The binder covers a surface of a Roadblock/LC7 domain-containing protein from Myxococcota, made up of a helical stretch and the loops beside it. Nonpolar side chains lie toward the middle of this surface, with acidic ones around its edges.

Target sequence: MKRIIQERRGKRSEECAMALRYQLEYSRERGRLDALVVADDGGLLVASAGAEGLCEELGAMAQAFGQTFIPPHDLPSLEGGEIAIRPLRICGEQFYLASLGGGVARDAILERTKLGIKRILDTN

The starting design is a 93-residue minibinder that lays its first two helices across the site: DDDDDDDNRRIRRQIRRLLRILQRLVRRALDRFIARGDRERLREVVELAWRVLRVVARQRRKARNSDDPRVLRRARRIARRTLNEFRADFGNQ

The two are predicted to dock like this:
């Protein structure tokens, strides 16, 4: 489904991809996260910030765990960092925002990031 | 050479498909044990799924980063074996 975002946007898909990257890097730095990704319903990365290998693993996990509520303490850590996953529905398509690490600001950063992603992908 | 490129693209697609199948099996197992309220089985699914998803994701990355068909075929073999491990424990519903 990554193709739907690109096909529906044309030239704007390049701008949207750049905007997503900037949003995730900004959010990662502000939240002191080790990794932050947006993954599609197949677990493929739409955008990511952080080390490539960690981001790909995080994306695969986000798809598998993201539609079922699991209390955070029941999720294993990755490389010592706690994982958080937020489902996103945008234009009828399912995505997942997932983070690795961070502290007390993580949840607030994730909520702001969700709003930023929605604005980028829903823009008229 | 051109045949090797086509084979490599096919193998990479197959590994991605194996990952998607694994992800669906994990989601179904999680939903089942959450619905049953079975915390012990849920913990078991989470722990195994965590390990096997990491292994298959790593094989997908290895296959993307190599042009050697032998490396790609080995990555596929490992991904398939790893998927079957999860399927044997939690795949029947």
């Amino acid at each position: 489904m990554k193709r739907i975002i690109q096909e529906r946007r044309g030239k704007r898909s390049e701008e949207c991809a750049m905007a997503l990257r900037y949003q995730l890097e900004y959010s990662r730095e502000r939240g002191r996260l080790d990794a932050l990704v947006v993954a599609d319903d197949g677990g493929l990365l739409v955008a990511s910030a952080g080390a490539e290998g960690l981001c790909e693993e995080l994306g695969a996990m986000a798809q598998a765990f993201g539609q079922t509520f699991i209390p955070p303490h029941d999720l294993p850590s990755l490389e010592g960092g706690e994982i958080a996953i937020r489902p996103l529905r945008i234009c009828g398509e399912q995505f997942y925002l997932a983070s690795l690490g961070g502290g007390v600001a993580r949840d607030a950063i994730l909520e702001r990031t969700k709003l930023g992603i929605k604005r980028i992908l829903d823009t008229n | 050479d051109d045949d090797d490129d086509d084979d490599n693209r096919r193998i990479r697609r197959q590994i991605r498909r194996l990952l998607r199948i694994l992800q669906r099996l994990v989601r179904r197992a999680l939903d089942r044990f959450i619905a049953r309220g079975d915390r012990e089985r849920l913990r078991e699914v989470v722990e195994l799924a965590w390990r096997v998803l990491r292994v298959v994701a790593r094989q997908r990355r290895k296959a993307r980063n190599s042009d050697d068909p032998r490396v790609l075929r080995r990555a596929r073999r490992i991904a398939r074996r790893t998927l079957n491990e999860f399927r044997a424990d939690f795949g029947n519903q």

Every structure and outcome here is a computed view of the interface, and none comes from a laboratory measurement. Each mutant carries one swap in the binder and is compared with the current lead, which at first is the starting design.

Following Arg54→Ser in helix 2, how does the binder compare with the current lead?

Result: It is predicted to bind worse. Arg54 forms salt bridges with the target's Glu57 and Glu79 while lying against Met61 and Leu78. Serine manages only a hydrogen bond to Glu57. The position seems to use both parts of arginine, the charged tip and the long hydrocarbon stem.

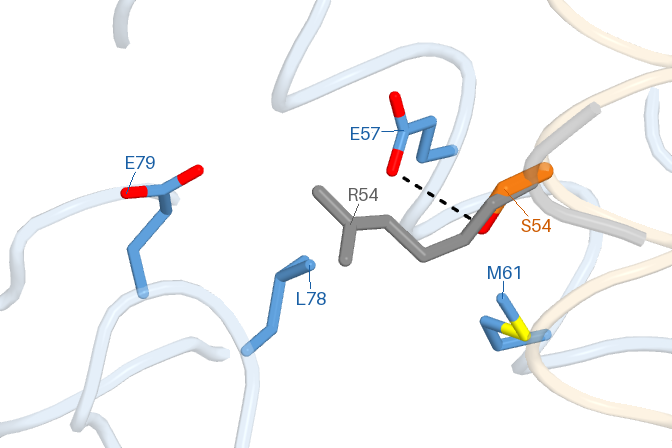
Arg54→Ser near Glu57, Met61, Leu78 and Glu79, with the old side chain gray, the new one orange and the target's residues blue. In every panel, a dashed line is a polar contact in that particular model; the text counts only contacts that most of the models share.

Is complex formation favoured or disfavoured by Arg60→Glu, also in helix 2?

Result: Disfavoured, in the prediction. Arg60 only grazes the target's Leu44, and glutamate finds no lasting partner. The binder's Gln23 gains a hydrogen bond to Gln63, but Leu19 comes away from the target's Ala60, and Ala57 and Arg58 from its Glu57. A negative charge is probably unwelcome beside this acidic surface.

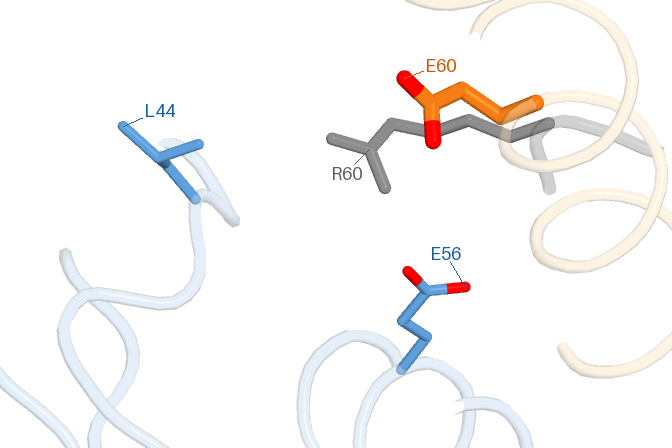
Arg60→Glu with the target's Leu44 and Glu56.

How would Asp31→Asn in helix 1 change the interaction with the target?

Result: It is expected to strengthen it, and this mutant becomes the current lead. Both side chains hydrogen-bond to the target's Thr68, and the binder's Arg39 actually loses its salt bridge to Asp74, so the contacts do not explain the gain. One possibility is that the neutral amide keeps the bond while shedding a charge that the acidic target repels.

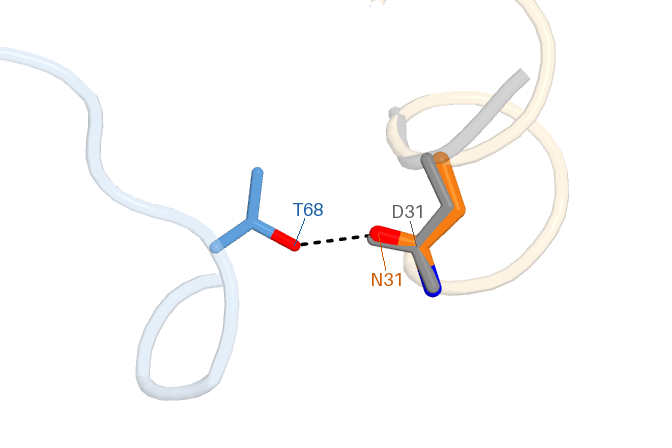
Asp31→Asn with the target's Thr68.

Does the Gln23→Gly mutant, changed in helix 1, hold the target more tightly?

Result: Seemingly yes, by a large predicted margin, and Gly23 joins Asn31 in the current lead. Gln23 rests on the target's Gln63 and Ala64 and hydrogen-bonds to the backbone of Ala60, whereas glycine hardly reaches the surface. Yet the binder's Leu19 gains a backbone hydrogen bond to Gln63, and Leu53 now meets Phe65, although Ile34 leaves Thr68. Glycine usually costs helix stability, but here removing a side chain may let the helices settle closer to the target.

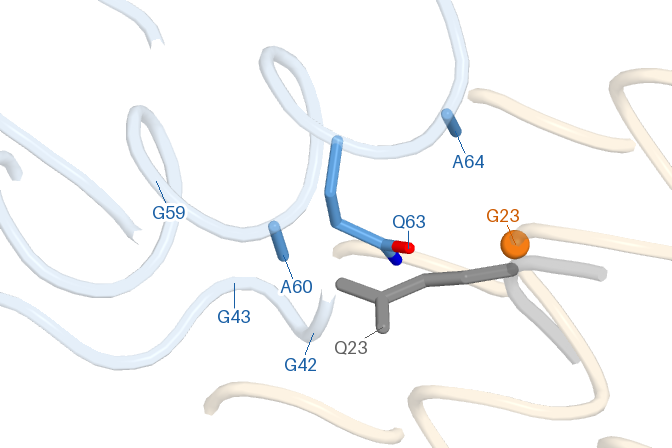
Gln23→Gly with the target's Gly42, Gly43, Gly59, Ala60, Gln63 and Ala64.

What is the binding outcome of Trp50→Leu in helix 2?

Result: No meaningful shift is predicted, so tryptophan stays. It spreads over the target's Met61, Phe65, Ile83 and the loop from Leu75 to Leu78, with a hydrogen bond to the Ser77 backbone. Leucine keeps only Met61 and Pro76. Helix 1 also rearranges, with Arg27 giving up the target's Asp41 and leaning on Gln67 and Thr68. Tryptophan's wide reach is apparently worth less than it looks.

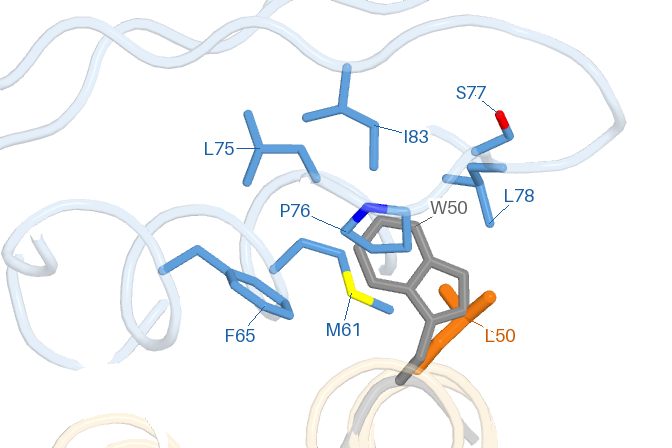
Trp50→Leu with the target's Met61, Phe65, Leu75 to Leu78, and Ile83.

Is binding preserved, improved or reduced following Leu19→Ser in helix 1?

Result: Reduced, according to the prediction. Leu19 covers the target's Ala60 and makes its backbone hydrogen bond to Gln63, which serine merely brushes. New hydrogen bonds from the binder's Arg20 backbone to Gln63 and from Arg27 to Tyr96 do not compensate. A short polar side chain probably leaves Ala60 without useful nonpolar cover.

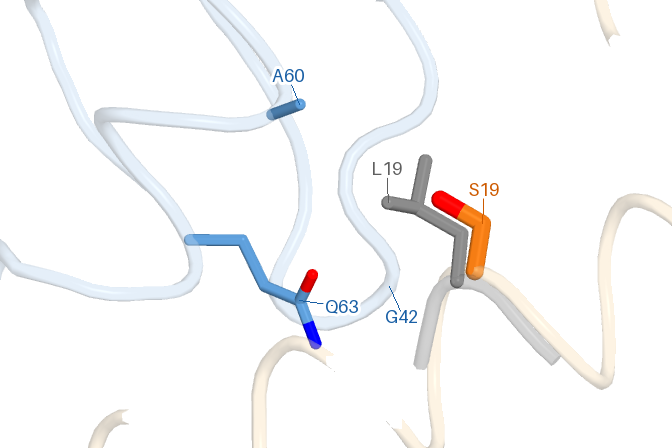
Leu19→Ser with the target's Gly42, Ala60 and Gln63.

With Leu19→Phe at the same position, how does the binder compare with the current lead?

Result: It is predicted to bind far worse. The ring touches more of the target, lying over Gly42, Gly43, Ala60 and Gln63. However, the backbone hydrogen bond to Gln63 disappears, the binder's Arg27 loses Asp41, and Trp50 loses Leu75. The rigid ring may prop the binder out of position. Taken with serine, it suggests that this spot needs a nonpolar side chain of moderate size.

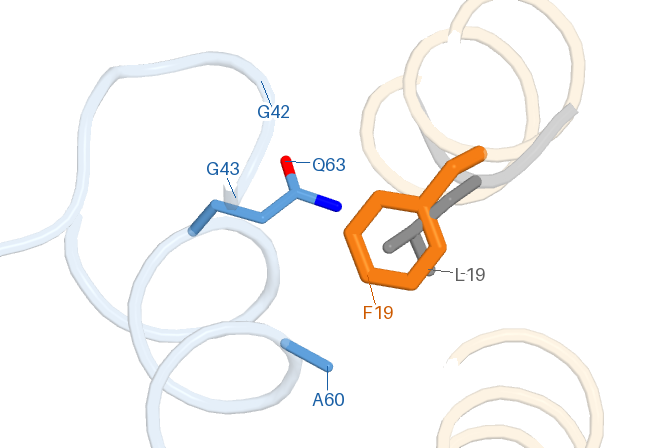
Leu19→Phe with the target's Gly42, Gly43, Ala60 and Gln63.

Is complex formation favoured or disfavoured by Gly23→Leu in helix 1?

Result: Disfavoured, as modelled. Leucine settles against the target's Gln63 and Ala64, and the binder's Ile34 regains Thr68. In exchange, Leu19 loses both Ala60 and its bond to Gln63, and Val26 loses Ala64. Polar glutamine and nonpolar leucine both trail glycine here, which points to bulk as the problem.

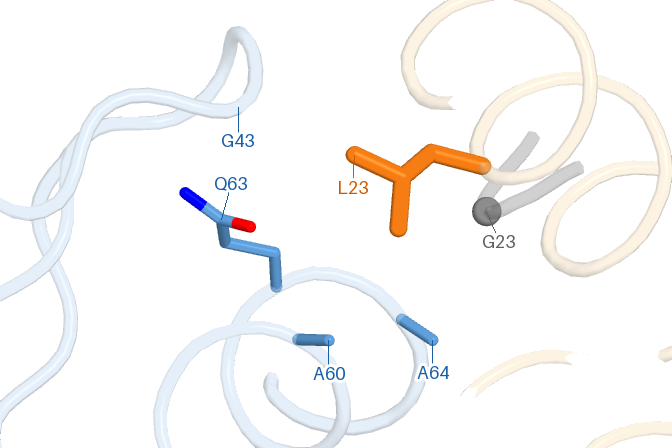
Gly23→Leu with the target's Gly43, Ala60, Gln63 and Ala64.

How would Asn65→His, at the far end of helix 2, change the interaction?

Result: It likely would not change the predicted binding, and the swap is not kept. Asn65 just skims the target's Glu52, while histidine hydrogen-bonds to it. At an exposed edge, such a bond may do little more than replace one to water.

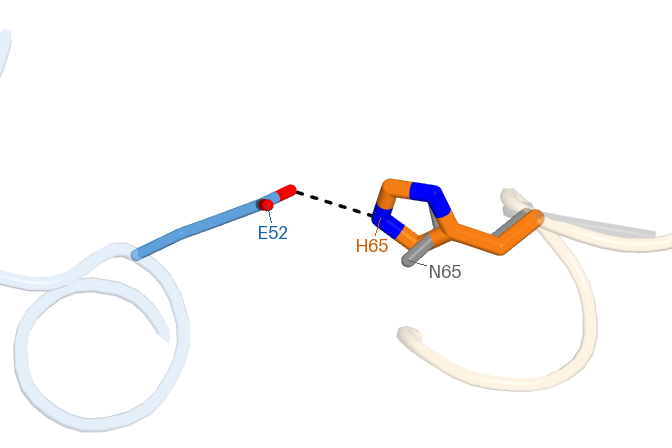
Asn65→His with the target's Glu52.

Does the Val46→Asn mutant, changed in helix 2, hold the target more tightly?

Result: Seemingly not; its predicted grip loosens greatly. Val46 sits against the target's Phe65 and Pro76. The mutant cannot be placed reliably on the target, so it has no new contacts to read. A plausible cause is that an amide pushed among nonpolar groups gives up its water and finds no hydrogen-bond partner.

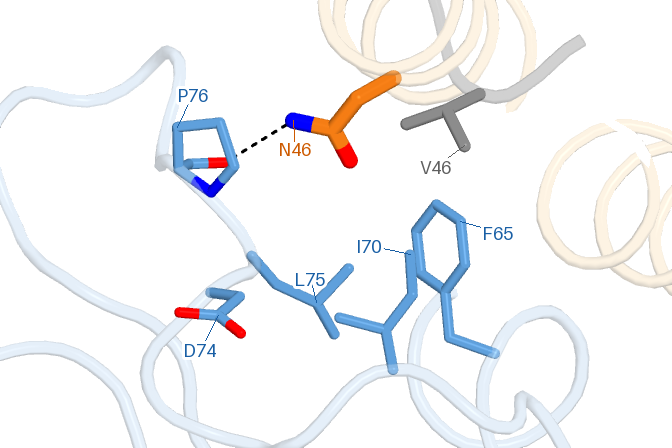
Val46→Asn with the target's Phe65, Ile70, Asp74, Leu75 and Pro76.

What is the binding outcome of Asn65→Arg, back at the end of helix 2?

Result: No meaningful shift in predicted binding, so asparagine stays. Arginine turns the glancing contact with the target's Glu52 into a salt bridge, yet does no more than histidine. This position seems too peripheral for an added polar contact to count.

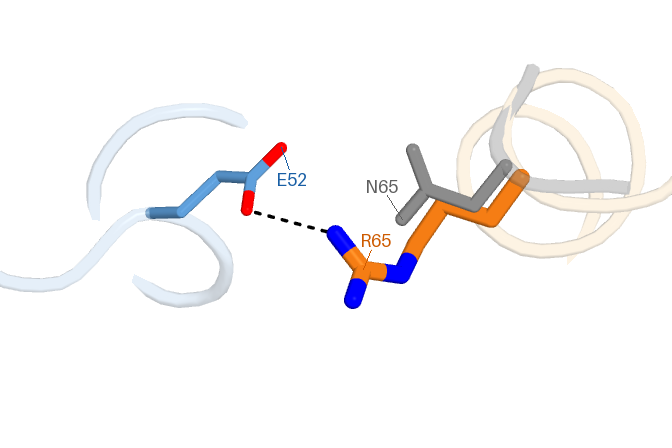
Asn65→Arg with the target's Glu52.

Is binding preserved, improved or reduced following Ala57→Arg in helix 2?

Result: Sharply reduced, in the prediction. The binder's Ala57 nestles against the target's Glu57, and with arginine no dependable bound arrangement emerges. The charge might seem to suit the nearby acids, but there is probably no room for so long a side chain where the two helices meet.

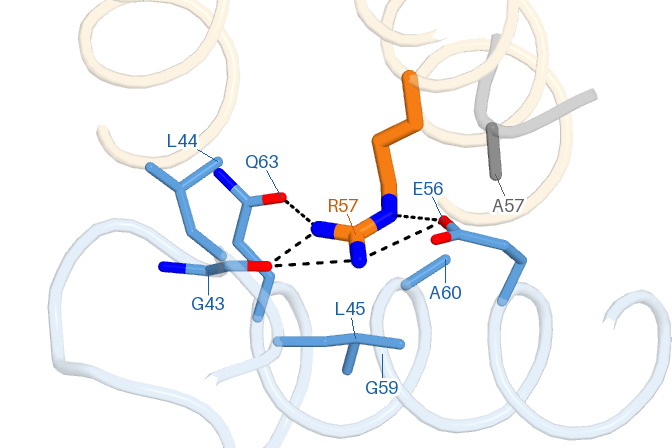
Ala57→Arg with the target's Gly43, Leu44, Leu45, Glu56, Gly59, Ala60 and Gln63.

Following Arg64→Asn, late in helix 2, how does the binder compare with the current lead?

Result: It is predicted to bind comparably, and the lead is unchanged. Arg64 forms salt bridges with the target's Glu52 and Glu56, while asparagine makes no persistent contact. The binder's Arg61 picks up a bridge to Glu56, which may cushion the loss.

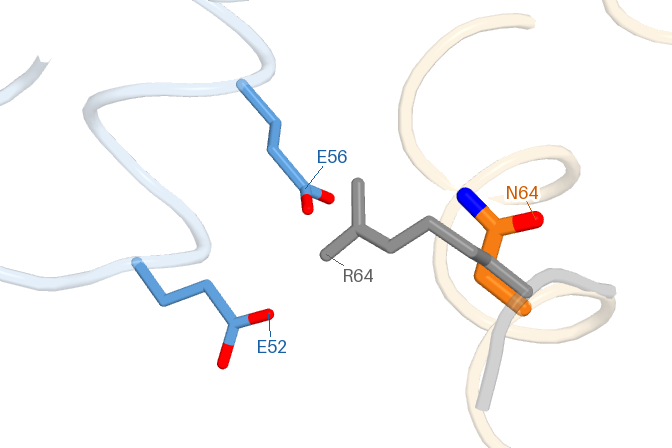
Arg64→Asn with the target's Glu52 and Glu56.

Is complex formation favoured or disfavoured by Arg58→Lys in helix 2?

Result: Neither; predicted formation is about the same, and arginine stays. Arg58 lies along the target's Glu57 and pairs with its charge, whereas lysine does not settle on any target residue. The bridge may be dispensable because the positive charge remains and the binder's Arg54 already engages Glu57.

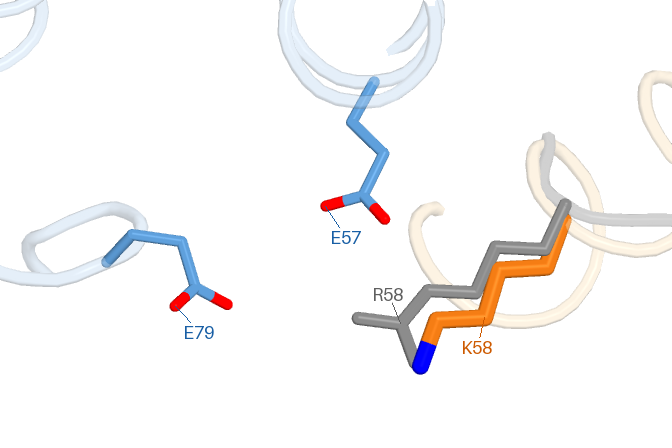
Arg58→Lys with the target's Glu57 and Glu79.

How would Trp50→Phe in helix 2 change the interaction?

Result: It is expected to strengthen it, and Phe50 joins Gly23 and Asn31 in the current lead. Phenylalanine keeps the target's Met61, Pro76 and Leu78, giving up tryptophan's other contacts, including the Ser77 hydrogen bond. The target's Phe65 now meets the binder's Ala49 and parts from Val26. Since leucine only matches tryptophan, the smaller ring may be a useful compromise, compact enough to let the helix seat well and broad enough to reach Leu78.

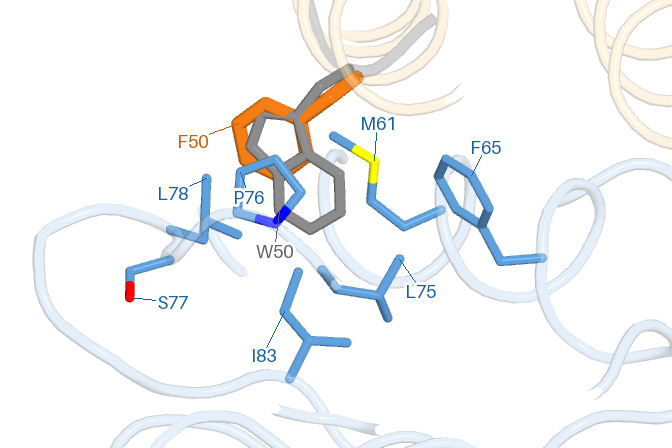
Trp50→Phe with the target's Met61, Phe65, Leu75 to Leu78, and Ile83.

Does the Arg61→Leu mutant, changed in helix 2, hold the target more tightly?

Result: Seemingly not; its predicted grip stays similar, and the swap is not kept. Arg61 bridges to the target's Glu52 and rests on Gly53 and Glu56. Leucine touches both glutamates without pairing with either. The binder's Arg60 gains a salt bridge to Glu56, and Leu53 reaches Ala60, perhaps making up the difference.

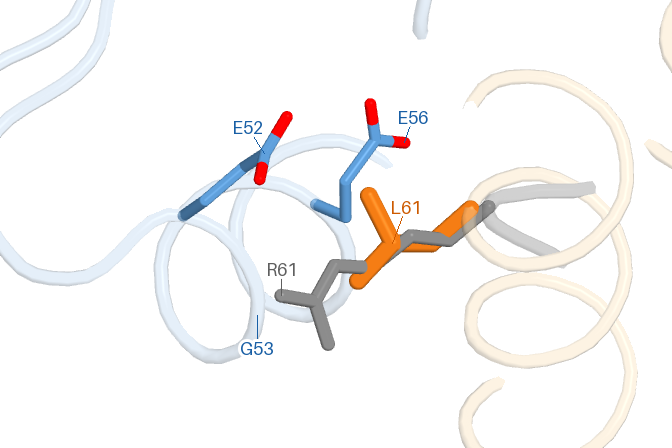
Arg61→Leu with the target's Glu52, Gly53 and Glu56.

What is the binding outcome of Arg61→Met at the same position?

Result: No meaningful shift is computed, so arginine stays. Methionine lies across the target's Glu52, Gly53 and Glu56, much like an arginine without its charge. The binder's Arg60 and Leu53 make the same gains as before, while Arg27 trades its Asp41 bridge for a hydrogen bond to Gln63. Charge at position 61 appears optional when other arginines are close by.

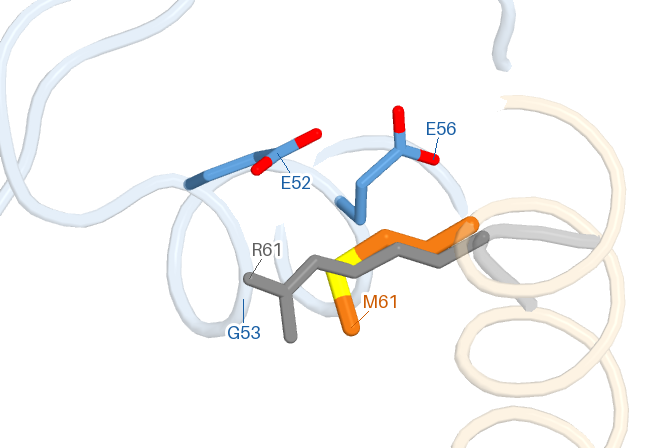
Arg61→Met with the target's Glu52, Gly53 and Glu56.

Is binding preserved, improved or reduced following Val26→Ile in helix 1?

Result: Preserved, in the prediction, and valine stays. Both side chains rest on the target's Ala64. The binder's Leu53 gains contact with Ala60 while Arg27 loses its bridge to Asp41. The extra carbon seems to fit without bringing any net benefit.

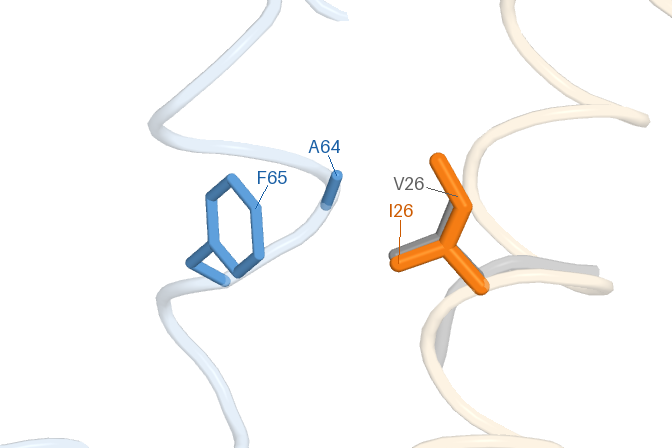
Val26→Ile with the target's Ala64 and Phe65.

The best design overall carries Gln23→Gly, Asp31→Asn and Trp50→Phe. Its interface is modelled with confidence, and it is predicted to bind far better than the starting design.

Final sequence: DDDDDDDNRRIRRQIRRLLRILGRLVRRALNRFIARGDRERLREVVELAFRVLRVVARQRRKARNSDDPRVLRRARRIARRTLNEFRADFGNQ

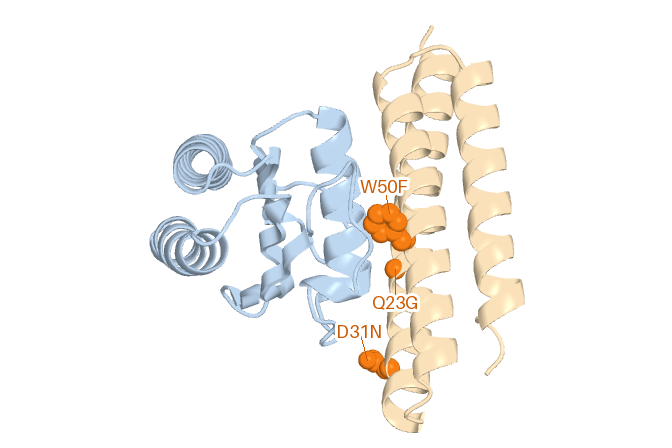
The final complex, with the target pale blue, the binder pale orange and the side chains that differ from the start as orange spheres.

So what does this target want from a binder? The predictions favour a close-fitting nonpolar centre over its Ala60, Met61, Ala64, Phe65, Pro76 and Leu78. On the binder, that means leucine at 19, valine or isoleucine at 26, valine at 46 and phenylalanine at 50, accompanied by Leu30, Ala49 and Leu53, which were not varied. Where the helices come close, they favour very small residues, glycine at 23 and alanine at 57.

Around that centre, the predictions favour arginine at 54 to reach the target's Glu57 and Glu79, arginine over glutamate at 60, and a neutral hydrogen-bonding residue at 31 for Thr68. Binder positions 58, 61, 64 and 65 tolerate the single swaps tried, with little predicted effect from gaining or losing a salt bridge. The things to avoid are bulk at 23 or 57, an aromatic ring at 19, small polar side chains at 19, 46 or 54, and negative charge at 31 or 60.